A nanobody against a bacterial N-formylglutamate amidohydrolase

The surface this nanobody covered on the bacterial N-formylglutamate amidohydrolase ran from a partly hydrophobic loop, across a cluster of acidic side chains, to an arginine-bearing strand. All structures and binding changes described here came from a computational model of the interface, and none was measured.

Target sequence: MSARWVITCEHGGNDIPGAFAPMFYDAEAQRALDSHRGWDPGALELYHLLAPMADFSHAATVSRLLVELNRSLHHPELFSKFTGGLSDKEKALVLEKYYTPYRKKVESAIKQFIEEGHKVYHLSIHSFTPVLAGKVRNADIGLLYDPARQLEKDLCNYWKSIFQKLIPEVRLRFNYPYKGTDDGFTTYLRTQFTVHYAGIEFELNQEWANDQQANDIIYRSVKELKQLNI

Starting nanobody: EVQLVESGGGLVQAGGSLRLSCAASGFTFIIDLATWYRQAPGKEREWVAAIRYRGSIYYADSVKGRFTISRDNSKNTVYLQMNSLKPEDTAVYYCNVEVIPGNTDPEEYWGQGTQVTVSS

Modelled complex:
């Protein structure tokens, strides 16, 4: 069973479409958009470096403050406080234009690969702020996966071994700063593809955002991971 | 057995300075993260300053510009230089360290704390 690689980036930018820009005009909203609350600094740049190695790739640049692509439809934080003034009709439009097309495009690509007889390795590219709520997050890299999924566990163990070879001082942690089983896009996709799908959320510490040497090491790690033909 | 011993606390007048030390013993790993916390009477423990293995340093807004965290890996010791002290800095200060042996599960250790009292 040959592998297909899917690379995505849910928080690649902080864009607000013009129709919704008035919700974000004030200073508090602008500060939020320009911070880690608005997008994942460095993630889009890393995504673009990795995407040529994928069989399918897709990224979003609409801010998570408009709608959170990495949350389920029932999640209380699907919309941010800045979109609290939107009507139900306007929220439905946001979902129709930005949420559903993104998630369905990725899901359809994965479904097609599995139906063609492939297993799918999905790398979801994210970054995390080094300090949140008065806590320093002590890792350089997080690999977020479901430990009950053997394909994901094996992939993460191989990937960790490759990183240890390439940069022995790296502080790589499993399911940190978040758990791979938390609500999110990979968790949703696991419910749709019970076999032959492995979804890993890759979390880069924003200390390394746009660091060319870090990006080159990560690129090499994915290349070597693919070369294992697992 | 791993031990953390804080020292350097005491009574000081507002505007003065103190230097806290946190000496770690009983392990062979480099400290991956060292954090100073403080807790005033009747308040929740709050984060003050942190330093990572590779030298990244973070401060709480309330102490930025007045406090300096540093480390001496040869002595397994972490320092907090506290300048321009204010009465609101009065608290028990705790050292917390994390080590990540074999790049796996973190091990976390706490000191017993040292009292800092700033008189007006």
């Amino acid at each position: 069973m040959s592998a297909r690689w899917v690379i995505t980036c849910e928080h690649g930018g902080n864009d607000i479409p013009g129709a919704f820009a008035p919700m974000f005009y004030d200073a508090e909203a602008q500060r939020a958009l320009d911070s880690h609350r608005g997008w994942d600094p460095g993630a889009l740049e890393l995504y673009h470096l990795l995407a040529p190695m994928a069989d399918f790739s897709h990224a979003a640049t609409v801010s998570r403050l408009l709608v959170e692509l990495n949350r389920s439809l029932h999640h209380p934080e699907l919309f941010s406080k800045f979109t609290g003034g939107l009507s139900d009709k306007e929220k439905a439009l946001v979902l129709e234009k930005y949420y559903t097309p993104y998630r369905k495009k990725v899901e359809s690509a994965i479904k097609q690969f599995i139906e063609e007889g492939h297993k799918v390795y999905h790398l979801s590219i994210h970054s995390f702020t080094p300090v949140l709520a008065g806590k320093v997050r002590n890792a350089d890299i997080g690999l977020l996966y479901d430990p009950a999924r053997q394909l994901e566990k094996d992939l993460c163990n191989y990937w960790k071994s490759i990183f240890q070879k390439l940069i022995p001082e790296v502080r790589l942690r499993f399911n940190y700063p978040y758990k791979g089983t938390d609500d999110g896009f990979t968790t949703y996709l696991r419910t749709q593809f019970t076999v032959h799908y492995a979804g890993i959320e890759f979390e880069l510490n924003q200390e390394w955002a746009n660091d060319q040497q870090a990006n080159d090491i990560i690129y090499r790690s994915v290349k070597e991971l693919k070369q294992l033909n697992i | 057995e791993v031990q953390l011993v804080e020292s350097g606390g005491g009574l000081v007048q507002a505007g003065g300075s103190l230097r806290l030390s946190c000496a770690a013993s009983g392990f062979t790993f480099i400290i991956d993260l060292a954090t100073w916390y403080r807790q005033a009477p009747g308040k929740e423990r709050e984060w003050v300053a942190a330093i990572r293995y590779r030298g990244s340093i973070y401060y709480a807004d309330s102490v930025k510009g007045r406090f300096t965290i540093s480390r001496d890996n040869s002595k397994n010791t972490v320092y907090l230089q506290m300048n321009s002290l204010k009465p609101e800095d009065t608290a028990v200060y705790y050292c917390n360290v994390e080590v990540i042996p074999g790049n796996t599960d973190p091990e976390e250790y706490w000191g017993q704390g040292t009292q800092v009292t700033v008189s007006s």

Numbering is sequential along each chain rather than by an antibody scheme. Residues numbered up to 120 below are the binder's, and all higher ones are the target's.

At the start, the binder's L33, W47, A50 and Y58 covered the target loop around V136. In CDR2, R52 and R54 formed salt bridges with the target's D140 and E207. D32 in CDR1 paired with the target's R171, and CDR3 reached along that strand to R173. Each step was compared with the baseline, the best design up to that point.

The first step was Y53H+S56Y in CDR2, where Y53 had rested against the target's R171 and S56 had hydrogen-bonded to E207. The pair was expected to raise affinity and became the baseline. H53 stayed against R171, while Y56 lay along E207 and hydrogen-bonded to its backbone. R52 also settled against E207, and I100 against R171. The larger ring at 56 plausibly buried more surface, though neither mutation was tried alone.

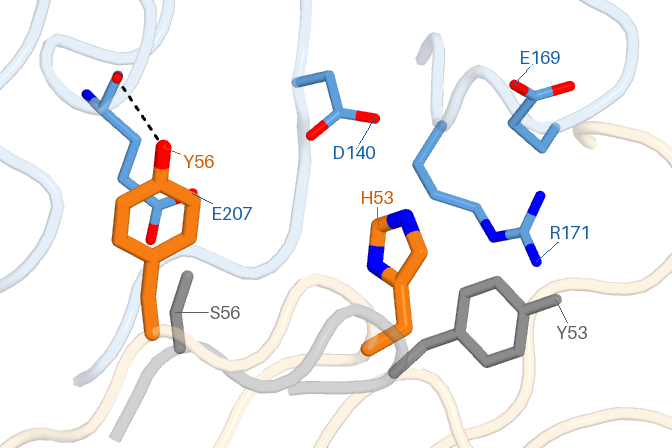
Y53H+S56Y near the target's D140, E169, R171 and E207, with old side chains gray, new ones orange and target residues blue. Here and below, any dashes link polar atoms that lie close in one sampled model; the text goes by what most predictions agree on, which may be fewer bonds.

Step two was L33F+R54Y+Y58W. L33 had touched the target's V136 and N138, R54 had leaned on W208, and Y58 had covered P130 and V131 while hydrogen-bonding to E207. This binder badly underperformed the baseline in the prediction and could not be placed reliably on the target. Bulkier rings may have crowded the loop, and tryptophan lacks the hydroxyl that Y58 could offer E207.

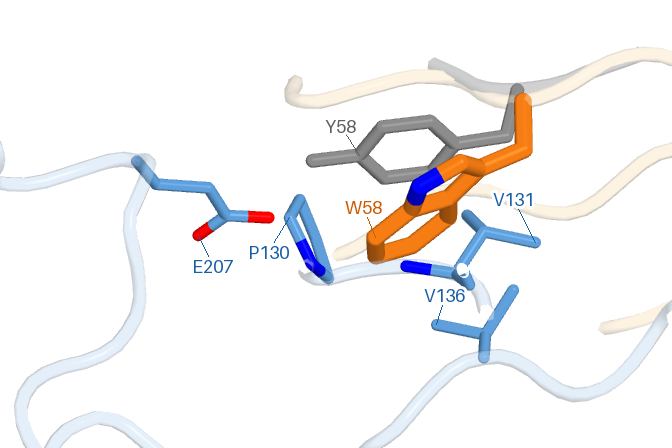
Y58W laid onto the earlier design's pose, beside the target's P130, V131, V136 and E207.

Step three, D32K+Y56M, replaced the salt-bridge partner of the target's R171 and the ring lying on E207. The result was a large computed loss in affinity, with no dependable binding position. A lysine facing R171 would turn attraction into repulsion, which made D32K the likelier cause.

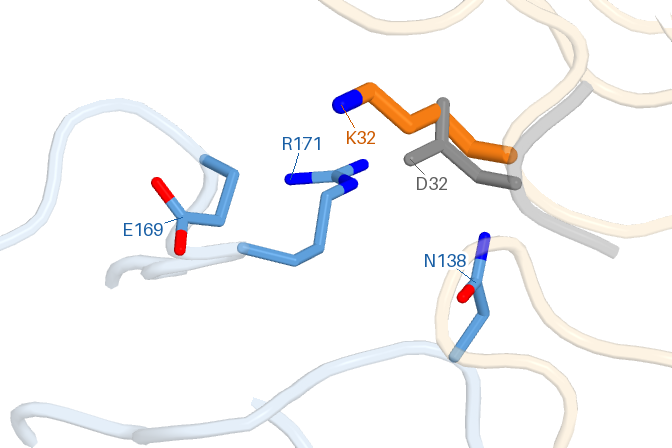
D32K beside the target's N138, E169 and R171.

Step four moved to CDR3 with N103A+P106V. N103 had made hydrogen bonds to the target's K160 and the backbone of V170, and P106 had rested on R173. The pair was expected to leave affinity intact and was not kept. A103 sat against K160, L172, R173 and F174, making a main-chain hydrogen bond with F174, while V106 stayed on R173. The new contacts apparently just made up for the old.

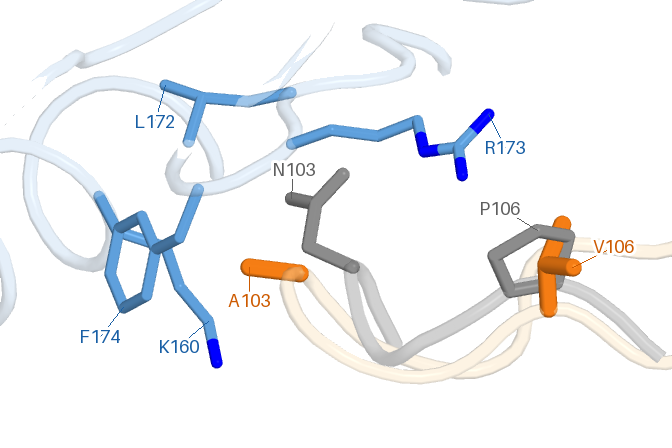
N103A+P106V, with the old binder laid onto the new pose, near the target's K160, L172, R173 and F174.

In step five, I31G+N103A, the same asparagine was changed along with a CDR1 isoleucine that had no stable contact. The modelled binder performed like the baseline, which stayed in place. G31 remained off the target, and A103 only grazed K160 and L172. The hydrogen bonds at 103 seemed dispensable.

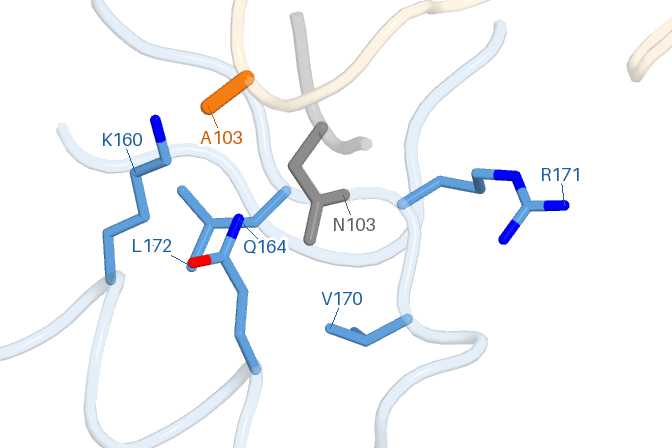
N103A near the target's K160, V170, R171 and L172.

Step six was T104D+P106V, changing a threonine with no lasting contact and the proline on the target's R173. It gave no appreciable change in predicted affinity and was set aside. D104 formed a salt bridge with K160 and V106 kept to R173, but N103 lost its backbone hydrogen bond to K160. One polar contact had probably been traded for another.

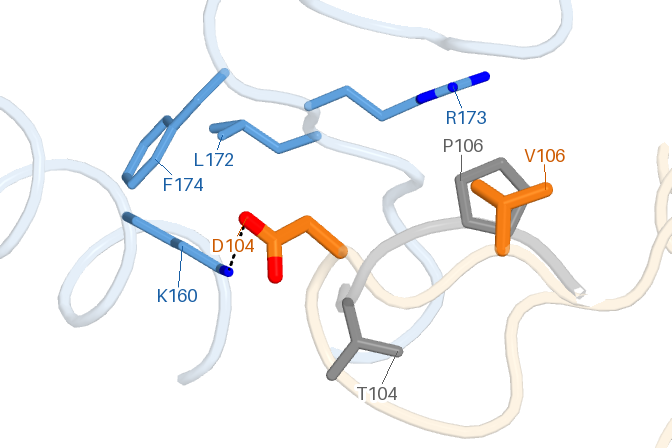
T104D+P106V near the target's K160, L172, R173 and F174.

Step seven was R52Y+R54S+N103H. R52 had touched the target's V136, hydrogen-bonded to N138 and formed salt bridges with D140 and E207. R54 had lain on W208, and N103 had bonded to K160 and V170. The trio was expected to lower affinity sharply, and no credible complex emerged. Positions 54 and 103 tolerated other replacements elsewhere in the run, so I suspected mainly the loss of R52 from the acidic cluster.

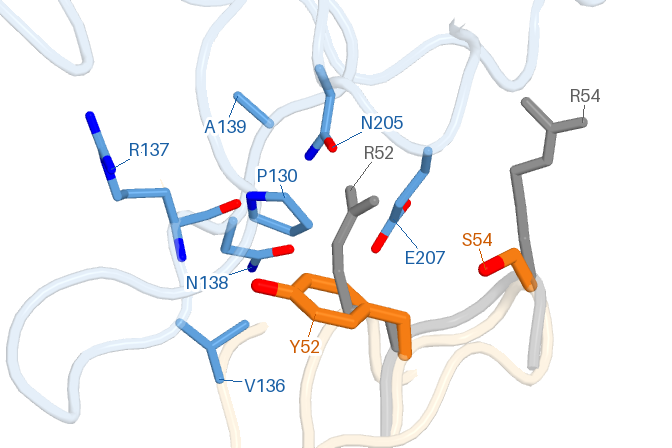
R52Y+R54S laid onto the earlier design's pose, near the target's V136, N138, A139 and E207.

Step eight, I31G+I57T+N103A, changed two isoleucines with no stable contact and the asparagine bonded to the target's K160 and V170. This binder was predicted to outperform the baseline and replaced it. A103 nestled against K160 and L172, R52 gained a hydrogen bond to the backbone of A139, and R54 formed a salt bridge with D211. Only I57T distinguished this variant from step five. Since T57, like G31, stayed off the target, it may have helped indirectly by adjusting CDR2.

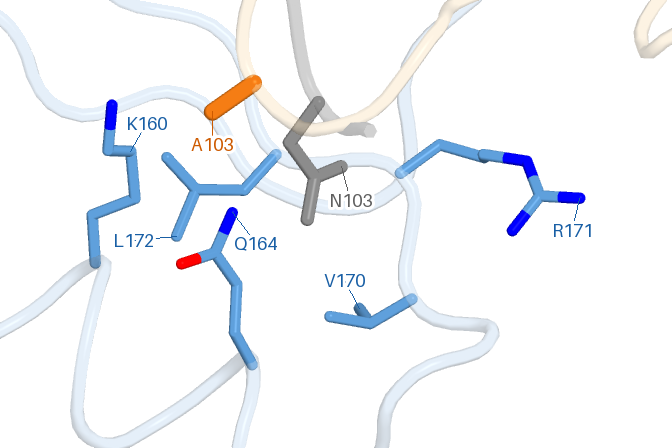
N103A beside the target's K160, Q164, R171 and L172.

Step nine was L33A+Y58R+I100Q. L33 had covered the target's V136 and N138, Y58 had spanned P130, V131, V136 and E207, and I100 had touched N138, R171 and R173. Computed affinity fell steeply, and the binder's position became uncertain. All three mutations gave up hydrophobic surface at the interface, a likely cost that could not be apportioned among them.

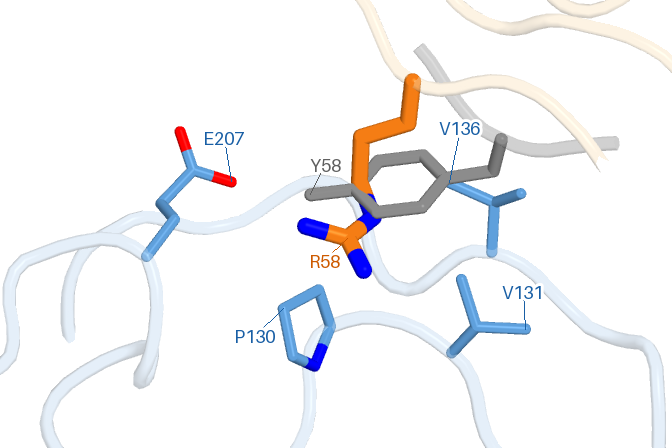
Y58R beside the target's P130, V131, V136 and E207.

Step ten returned to T104D+P106V, with T104 now brushing the target's R173 and P106 still resting on it. This time the pair was expected to raise affinity, and it was carried forward. V106 held R173, while D104 lay against F174 rather than pairing with K160. A103 left K160 for R173 and made a main-chain hydrogen bond with F174. The earlier change to alanine at 103 may have let the loop settle along the strand, although the background also differed from step six at 31 and 57.

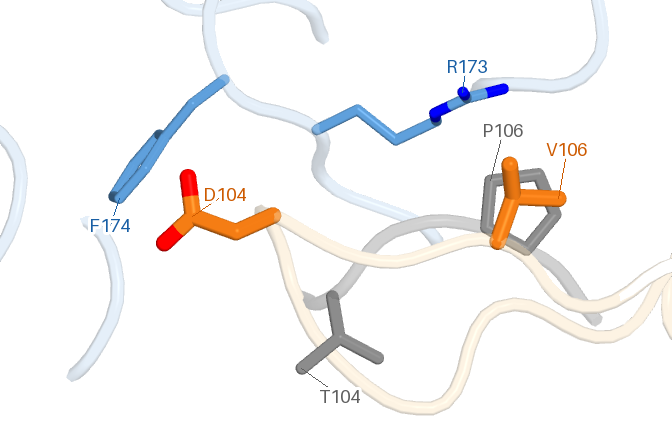
T104D+P106V against the target's R173 and F174.

Step eleven was R54W+I100L+V106Y. R54 had touched the target's W208 and paired with D211, I100 had contacted N138, R171 and R173, and V106 had sat on R173. The binder fell far short of the baseline in the model, with no trustworthy placement. Large rings at 54 and 106, or the altered branching at 100, may have spoiled the fit.

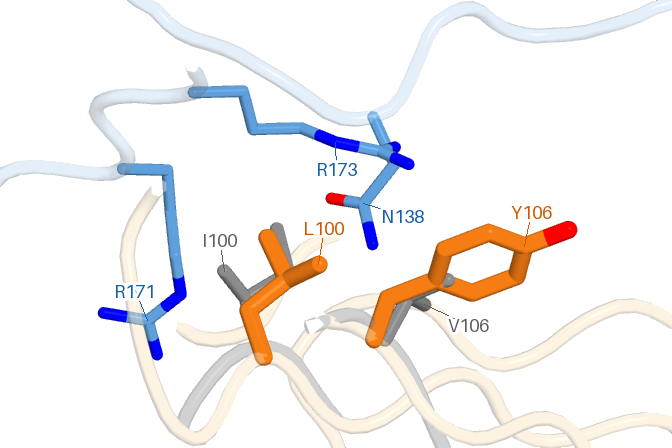
I100L+V106Y near the target's N138, R171 and R173.

Step twelve, R54L+Y56K, replaced the arginine at the target's W208 and D211 and the tyrosine on E207. Predicted affinity was essentially unchanged, and the baseline stood. L54 touched E169 and W208, and K56 lay along E207. H53 exchanged a hydrogen bond to D140 for one to the backbone of E169, E98 paired with the target's K135, and R52 lost some contact with A139 and E207. Evidently neither the charge at 54 nor the ring at 56 was essential, perhaps because lysine kept a positive charge nearby.

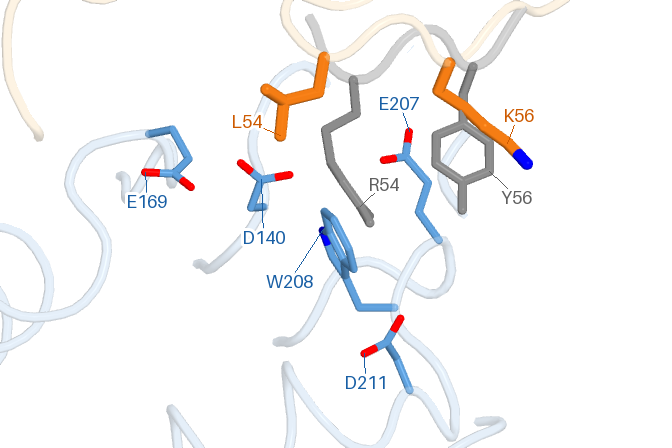
R54L+Y56K among the target's D140, E169, E207, W208 and D211.

Step thirteen was A50T+Y56D. A50 had lightly touched the target's V136, and Y56 had lain along E207, bonded to its backbone. The pair was expected to lower affinity greatly. T50 pressed on V136, while D56 put a negative charge next to E207. R52 lost its hydrogen bond to N138 and its close packing with E207. Repulsion was the probable cause, given that serine, tyrosine and lysine had all been accommodated at 56, though crowding by T50 could have contributed.

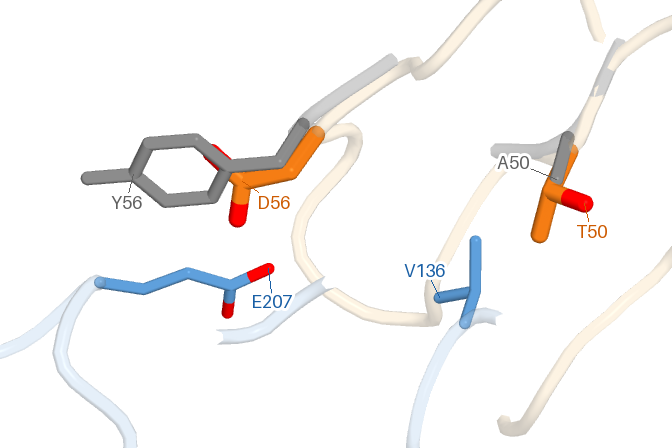
A50T+Y56D beside the target's V136 and E207.

Step fourteen, A34N+P101R, changed a CDR1 residue and a CDR3 residue, neither in stable contact with the target. This binder was predicted to outperform the baseline and took its place. Neither new side chain engaged the target, and A103 lost its contact with L172, so the contacts did not explain the gain.

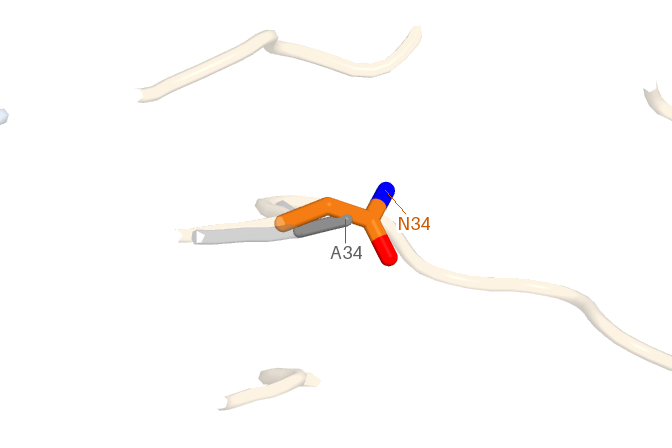
A34N, with no target residue close enough to be drawn.

Step fifteen was H53N+R54W+E98T. H53 had hydrogen-bonded to the target's D140 and rested on R171, R54 had touched W208, and E98 had hydrogen-bonded to N138. The outcome was a large predicted loss in affinity, without a convincing complex. Lost hydrogen bonds may have mattered, as may bulk at 54, where every aromatic replacement had been part of a failing combination.

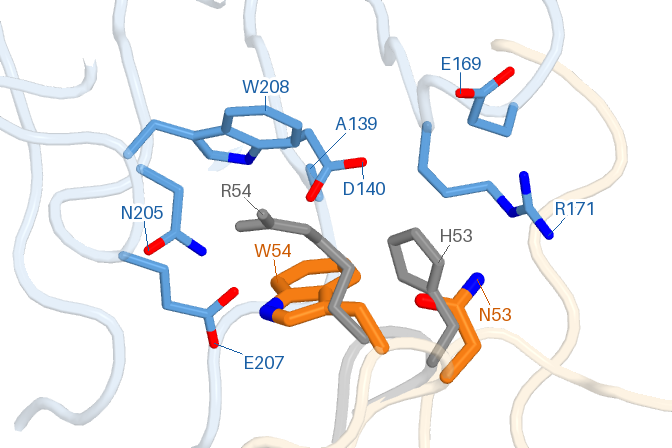
H53N+R54W laid onto the earlier design's pose, near the target's D140, R171, E207 and W208.

The best design was therefore the one from step fourteen, carrying I31G+A34N+Y53H+S56Y+I57T+P101R+N103A+T104D+P106V. It was predicted to bind far better than the starting nanobody, with a confidently modelled interface.

Final nanobody: EVQLVESGGGLVQAGGSLRLSCAASGFTFIGDLNTWYRQAPGKEREWVAAIRHRGYTYYADSVKGRFTISRDNSKNTVYLQMNSLKPEDTAVYYCNVEVIRGADDVEEYWGQGTQVTVSS

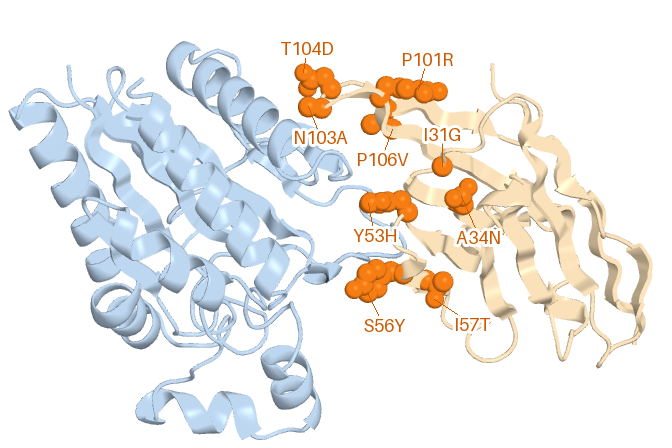
The final complex, with the target pale blue, the binder pale orange and side chains that differ from the start as orange spheres.

Although most mutations were judged only in combination, the predictions favored a consistent arrangement. The target's loop around V131 and V136 was best covered by the binder's L33, W47, a small A50 and Y58, with E98 hydrogen-bonding to N138. The acidic D140 and E207 suited arginine at 52, supported by histidine at 53, tyrosine at 56 and the hydrogen bond from Y58. Arginine or leucine served at 54 against W208. Along the target's strand, the predictions favored aspartate at 32 opposite R171, isoleucine at 100, and the compact A103, D104 and V106 lying against R173 and F174 with a main-chain hydrogen bond. They disfavored combinations that put a positive charge at 32, a negative charge at 56 or an aromatic ring at 54, that removed R52, or that resized the side chains at 33 and 58.